The target was an ASCH domain-containing protein from Pseudonocardia.

Target sequence: MIITADRLRELFDSDLPDPQLAVVEGQARVVPGTADEDQGLVVASRSELLERHGGSAPSGQALEELAVALETTVDTLGA

Starting minibinder sequence: SNERRARTVKIFIKLAAVSLKKVKAQLAAAQAAGGSPGIARRIRILKLMIFRHKSLIRRFRRLRRRLLRRVARERAAAQ

This is the structural model for those sequences.
């Protein structure tokens, strides 16, 4: 499982500008929003996820459910 | 090459669209089943997956447009 609740927590807690969650060489990494999309597959942005969750980071069960949803979505793209 | 990358991204868009259709069908089935906490959790995850599929398709379409513009510039420069 590449996309975990811990990796999402890193995304939400990041000090990077406009942090994004990207899959690079089969590993999930938190990158700044200025990163070249040609370098990896950006699968979510913190700002987009916050907007979806009412402006605050999900925690507990909601964070786990988000991780499952993202992992499943990425799997369907032929990782 | 930018041409190869554009073709690859087009394939990802098609795969994501097929997957999105399947996820929407799964959501409809889960909503019809209704009632249990396990089904409620599945519905929440499926809704998140739909949101993520739509976001990824938008991202891939933007990327493909950028790649095709780069290809056009390369071809013009070679003439």
């Amino acid at each position: 499982m590449i996309i975990t609740a811990d990796r999402l927590r890193e995304l939400f807690d990041s000090d990077l500008p406009d942090p994004q969650l990207a899959v690079v060489e089969g590993q999930a990494r938190v990158v700044p929003g200025t990163a070249d999309e040609d370098q990896g597959l950006v699968v979510a942005s913190r700002s987009e996820l916050l907007e979806r969750h009412g402006g605050s980071a999900p925690s507990g069960q909601a964070l786990e459910e988000l991780a499952v949803a993202l992992e499943t979505t990425v799997d369907t793209l032929g990782a | 090459s930018n041409e190869r990358r554009a073709r690859t991204v087009k394939i990802f868009i098609k795969l994501a669209a097929v997957s999105l259709k399947k996820v929407k069908a799964q959501l409809a089935a889960a909503q019809a089943a209704g009632g249990s906490p396990g089904i409620a959790r599945r519905i929440r995850i499926l809704k998140l997956m739909i949101f993520r599929h739509k976001s990824l398709i938008r991202r891939f379409r933007r990327l493909r447009r950028r790649l095709l513009r780069r290809v056009a510039r390369e071809r013009a420069a070679a003439q």

None of these binders was made or assayed; all structures and binding effects are computed predictions.

## Design 1: A16V and R44F

Against the starting design, A16V with R44F was predicted to lose heavily on binding. Binder A16, on helix 1, had grazed target L77, while binder R44, on helix 2, had formed a salt bridge with target E65. The variant could not be placed reliably. Phenylalanine cannot pair with a carboxylate, a plausible cost, although the valine may also have contributed.

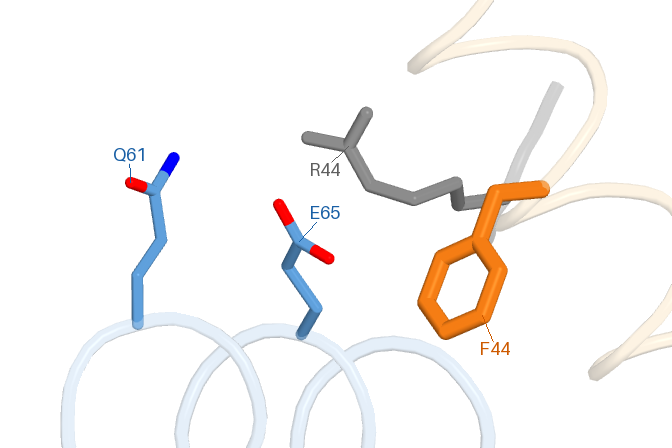
R44F beside target Q61 and E65, with the old side chain in gray, the new one in orange and target residues in blue. Dashes in these pictures mark polar contacts in a single prediction; the text counts only contacts that most of the models share.

## Design 2: L48H and R66T

With L48H and R66T, the complex was expected to be far less stable. Binder L48 had rested against target E65, L66 and A69, and binder R66 had paired with target E37. No dependable model of the new contacts emerged. A polar ring on a largely nonpolar patch and the loss of a charge pair could each have been harmful.

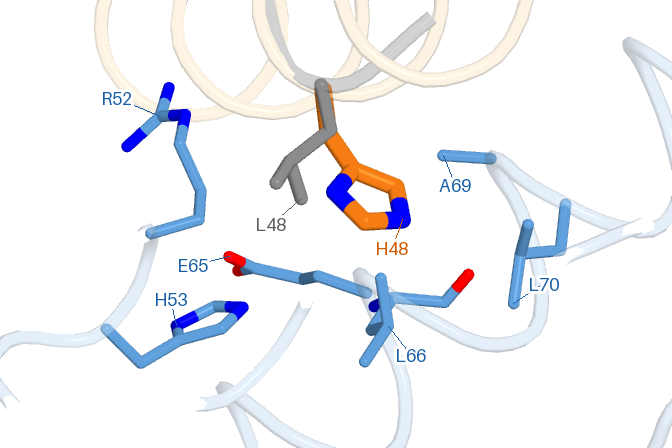
L48H, overlaid on the earlier pose, near target E65, L66, A69 and L70.

## Design 3: R66H

When the binder took on R66H, its predicted engagement with the target was impaired. The arginine had formed a salt bridge with E37 in a target loop. Histidine is shorter and mostly uncharged at neutral pH, so it probably could not sustain that pairing, though the variant's placement was uncertain.

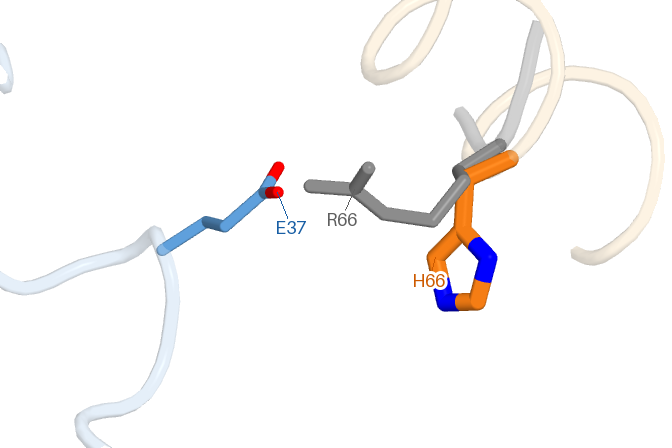
R66H beside target E37.

## Design 4: I45H and S55I

Computed binding fell sharply with I45H and S55I. Binder I45 had lain against E65, V68 and A69 on a target helix, and binder S55 had hydrogen-bonded to target E48. No clear bound arrangement was obtained. One substitution made a hydrophobic contact polar and the other removed a hydroxyl, and their effects could not be separated.

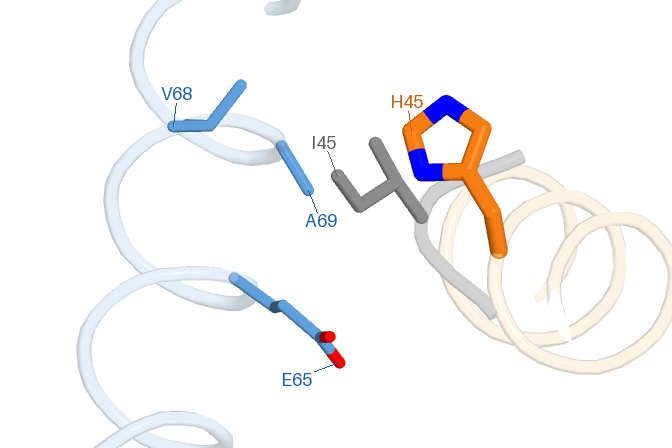
I45H with target E65, V68 and A69.

## Design 5: L48F

The L48F variant was predicted to be much less able to bind the target. Leucine had fitted against target E65, L66 and A69, whereas the phenylalanine variant had no well-defined position. Since both side chains are hydrophobic, the result suggested that shape mattered here, with a rigid ring fitting less well than a branched aliphatic group.

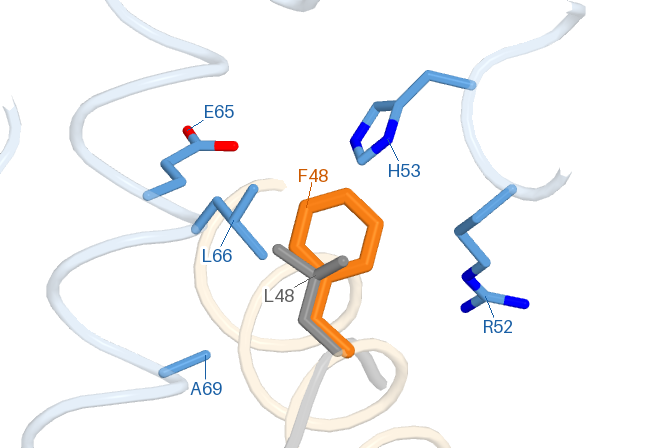
L48F among target R52, H53, E65, L66 and A69.

## Design 6: L56P

Against the running best, still the starting design, L56P lost by a wide margin in predicted binding. Binder L56 had contacted V43 on a target strand, and the variant yielded no trustworthy complex. Proline lacks the backbone amide hydrogen that a helix needs, so it may have distorted helix 2 as well as removing that contact.

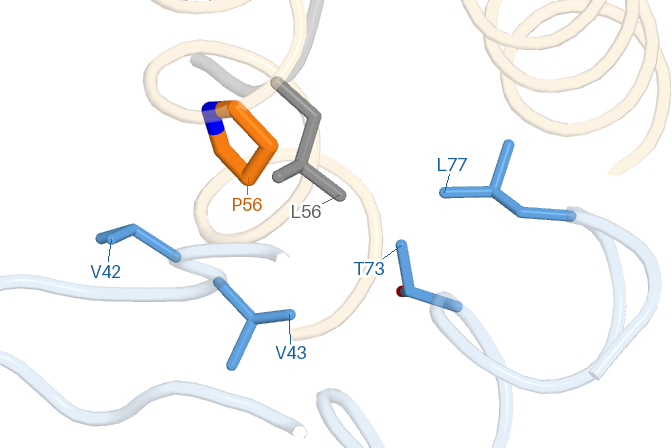
L56P, overlaid on the earlier pose, near target V42, V43, T73 and L77.

## Design 7: V18K and A72R

With V18K and A72R, the complex was expected to be about as stable as before. Neither binder position made persistent contact with the target, before or after substitution. Extra positive charge away from the interface apparently offered little, and the pair was not carried forward.

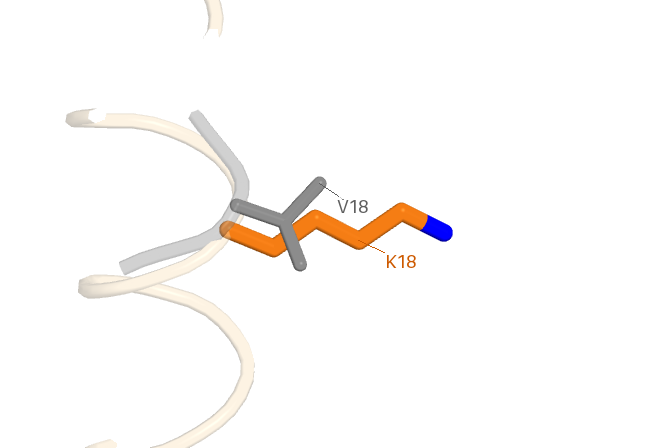
V18K, with no target residue near enough to draw.

## Design 8: R44N

Once the binder carried R44N, its modelled engagement was severely impaired. The arginine had paired with target E65, and asparagine has neither its reach nor its charge. Although the new contacts could not be determined, this single substitution pointed to an important salt bridge, consistent with design 1.

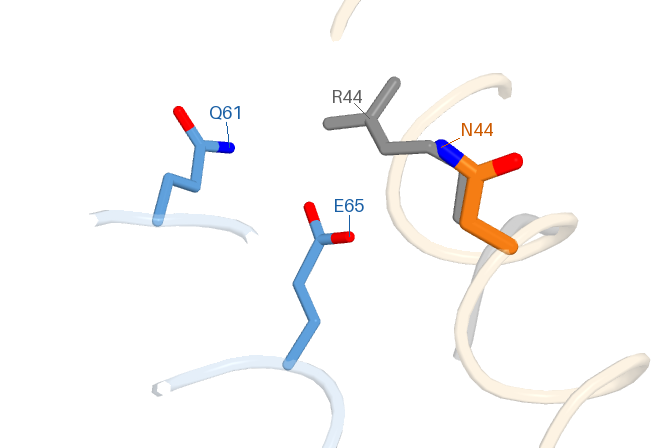
R44N beside target Q61 and E65.

## Design 9: L48F and L56F

Predicted binding dropped steeply with L48F and L56F. Binder L48 had met target E65, L66 and A69, and binder L56 had met target V43; the variant could not be positioned with confidence. Because L48F alone had already been very damaging, this design revealed little about phenylalanine at position 56.

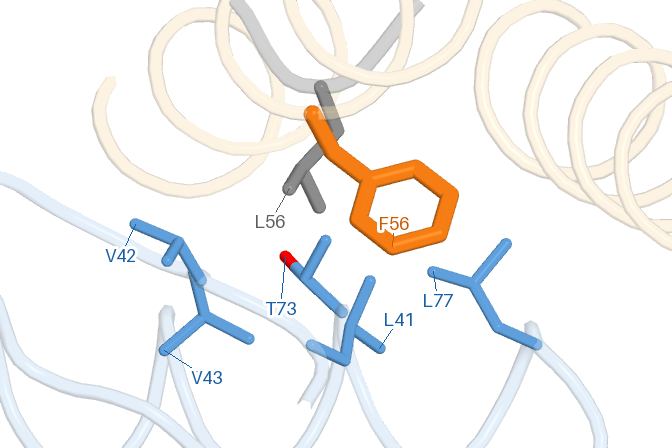
L56F, overlaid on the earlier pose, near target L41, V43, T73 and L77.

## Design 10: R41N

The R41N variant was computed to be far less able to bind. Binder R41 had lain along target E65 and formed a salt bridge with it, and no reliable complex was found after substitution. Together with R44N, this suggested that neither arginine near that glutamate could cover for the other.

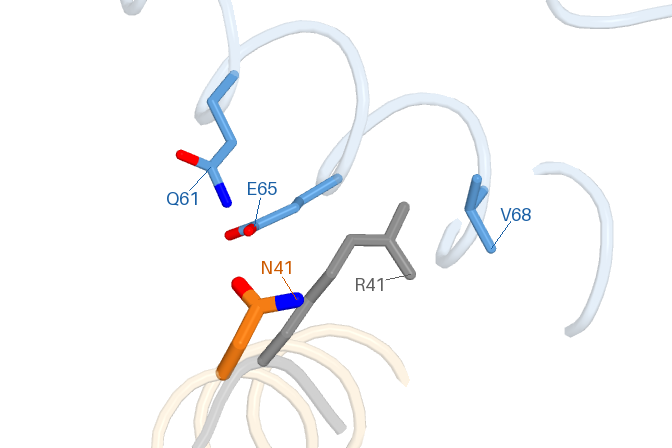
R41N, overlaid on the earlier pose, near target Q61, E65 and V68.

## Design 11: M49Q

Against the running best, M49Q was predicted to lose badly on binding. Methionine had covered target A69 and T72, while the glutamine's contacts remained unresolved. The two side chains are similar in length, so the likely cost was placing a polar amide against the target's methyl groups. The starting design remained the running best.

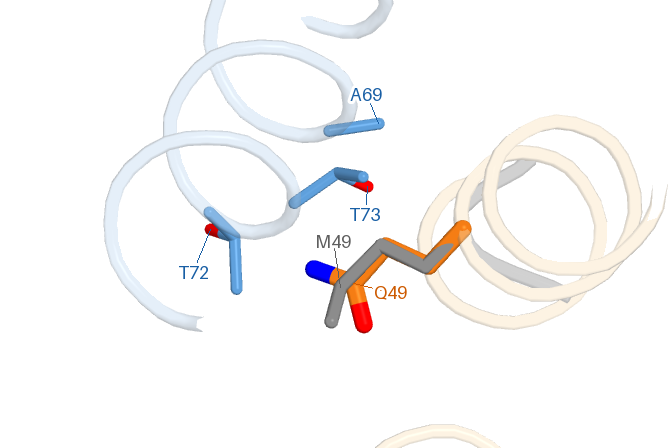
M49Q with target A69, T72 and T73.

## Design 12: A16L

With A16L, the complex was expected to be far more stable. Where alanine had only brushed target L77, leucine packed against it. Binder F12 also gained contact with target L41 and L77, and binder R59 with target V42. Binder F51 and R58 lost their interactions with target E48, and binder R52 its contact with target A44. The larger side chain probably filled a gap and helped helix 1 join the hydrophobic interface. This design became the running best.

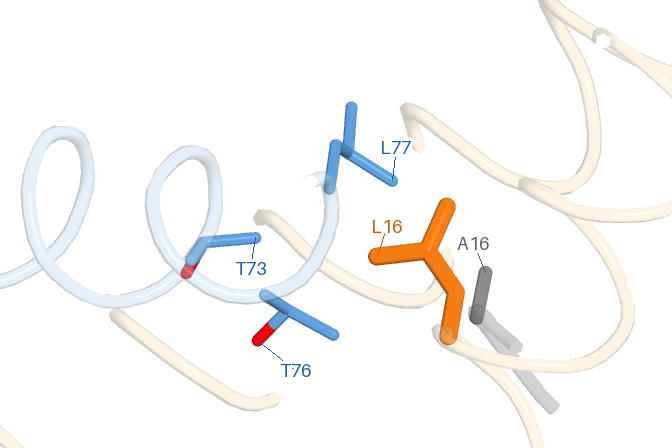
A16L with target T73, T76 and L77.

## Design 13: R59K and F60M

When R59K and F60M were added, predicted engagement was impaired. Binder K59 kept the contact with target V42 and the salt bridge to E48, and binder M60 still met target L41 and L77. Elsewhere, the interactions lost in design 12 returned, but binder F12 and S19 stopped packing against target L41 and T76, respectively. Looser seating of helix 1 might explain the decline, which the contacts at the substituted positions did not.

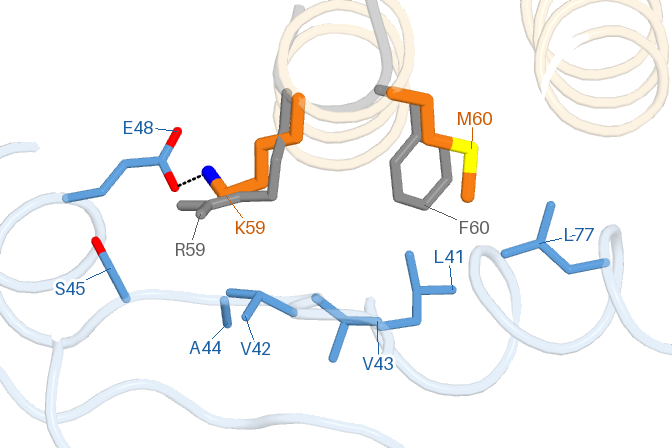
R59K and F60M with target L41, V42, E48 and L77.

## Design 14: S19V and R59A

Modelled binding went down markedly with S19V and R59A. Binder S19 had hydrogen-bonded to target T76, and binder R59 had touched target V42 while pairing with E48. The variant gave no convincing bound structure. Neither new side chain could make those polar interactions, but the responsibility could not be divided between them.

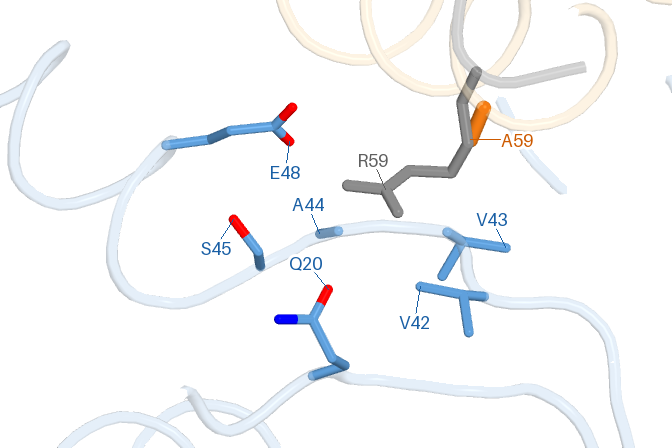
R59A, overlaid on the earlier pose, near target V42, V43, A44 and E48.

## Design 15: I43V and S55L

The variant with I43V and S55L was predicted to be less able to bind. Binder position 43 made no lasting target contact in either form. Leucine at 55 touched target E48 but gave up serine's hydrogen bond, while binder L48 lost contact with target L66 and binder R52 with target L49. The missing hydrogen bond was a plausible cause, though an indirect effect of I43V was not excluded.

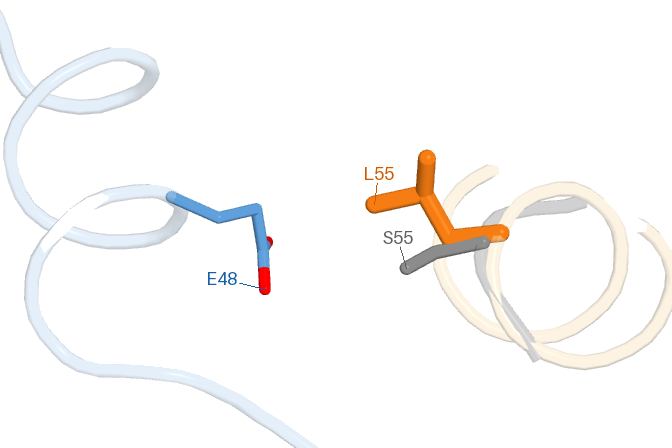
S55L beside target E48.

## Design 16: L48G

Against the running best, L48G suffered a large loss in predicted binding. Glycine removed the side chain that had met target E65, L66 and A69, and it also tends to destabilize helices. The bound geometry was uncertain, but alongside the histidine and phenylalanine variants, the result suggested a need for leucine's size and shape.

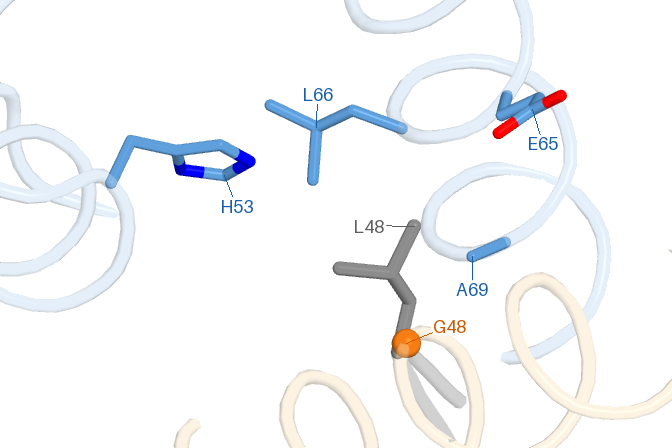
L48G, overlaid on the earlier pose, near target H53, E65, L66 and A69.

## Design 17: L15R and L63Y

With L15R and L63Y, the complex was expected to be more stable. Binder L15 had scarcely reached target T76, whereas arginine lay against target L77 and A79 and hydrogen-bonded to the L77 backbone. Tyrosine at 63 kept leucine's contact with target E37 and added a hydrogen bond to D38. Binder S19 lost its hydrogen bond to target T76. Either substitution could have helped by combining packing with a polar interaction, and both joined A16L in the running best.

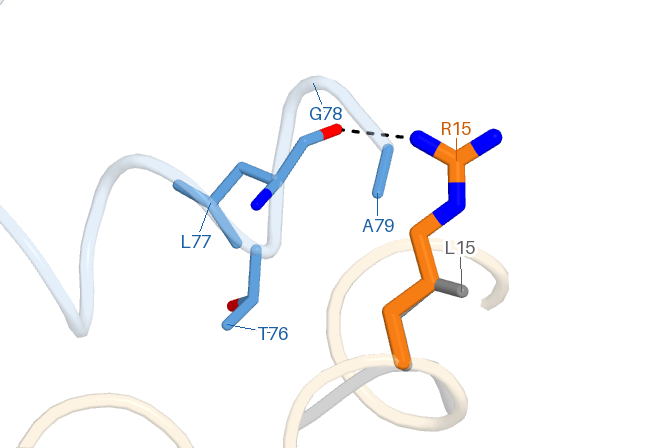
L15R with target T76, L77, G78 and A79.

## Design 18: K14Q

When the binder took on K14Q, its predicted engagement was essentially preserved. Neither lysine nor glutamine held a stable contact with the target, so this charge appeared dispensable. The substitution was not retained.

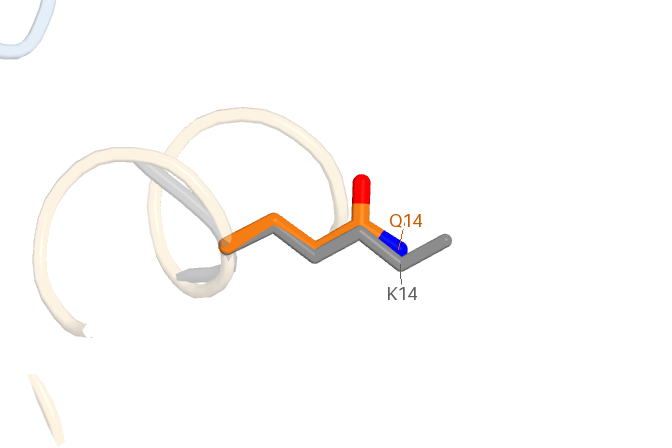
K14Q, with no target residue near enough to draw.

## Design 19: R5K and S55Y

Computed binding stayed roughly level with R5K and S55Y. Binder R5 had formed a salt bridge with target D38, which lysine only skimmed. Tyrosine at 55 exchanged serine's hydrogen bond for packing against target V43, A44 and E48. Binder R59 switched its salt bridge from target E48 to E37, binder R70 lost its own to E37, and binder H53 lost a hydrogen bond to target T73. Added packing may have offset the polar losses, and the running best was unchanged.

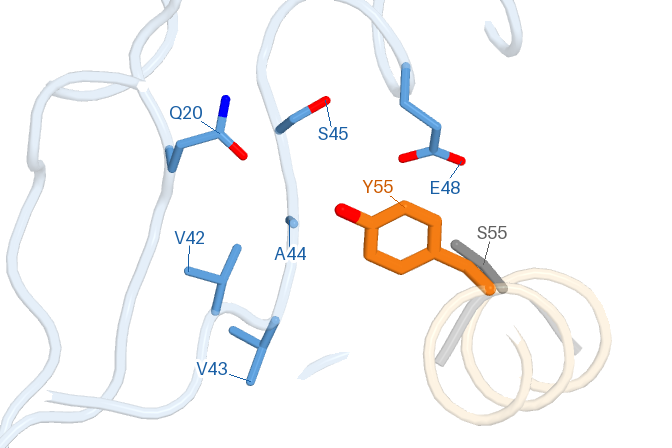
S55Y with target V42, V43, A44 and E48.

## Overall best and target preferences

The overall best was design 17, which carried L15R, A16L and L63Y and was predicted to bind far better than the starting design.

Final sequence: SNERRARTVKIFIKRLAVSLKKVKAQLAAAQAAGGSPGIARRIRILKLMIFRHKSLIRRFRRYRRRLLRRVARERAAAQ

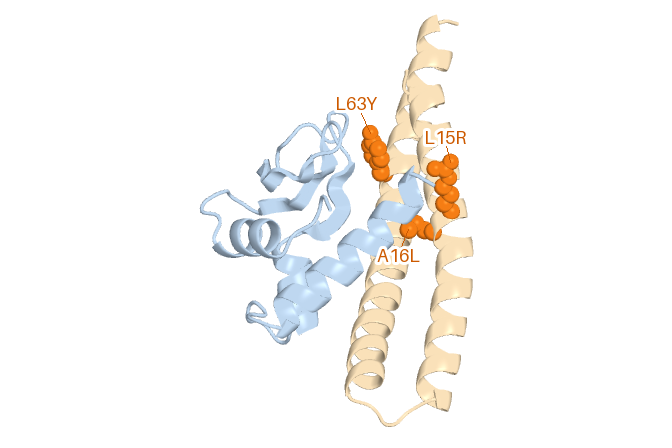
The final complex, with the target in pale blue, the binder in pale orange and side chains that differ from the start as orange spheres.

The predictions favored a closely fitted hydrophobic center. Binder I45, L48 and M49 covered the target helix around A69, while binder F12, L16, L56 and F60 covered the patch formed by target L41, V43 and L77. Leucine at 16 gave the clearest single gain.

Around this center, they favored long, positively charged side chains facing acidic ones: binder R41 and R44 at target E65, binder R52 and R59 at target E48, and binder R5, R66 and R70 at the target's E37 and D38 loop. Hydrogen-bonding side chains at binder positions 15, 53, 55 and 63 completed the interface, although their individual contributions were not isolated.

They disfavored a ring or glycine at binder position 48, a polar amide at 49, proline at 56, and shorter, neutral replacements for the arginines at 41, 44 and 66. Charge changes away from the target, at 14, 18 and 72, made little predicted difference.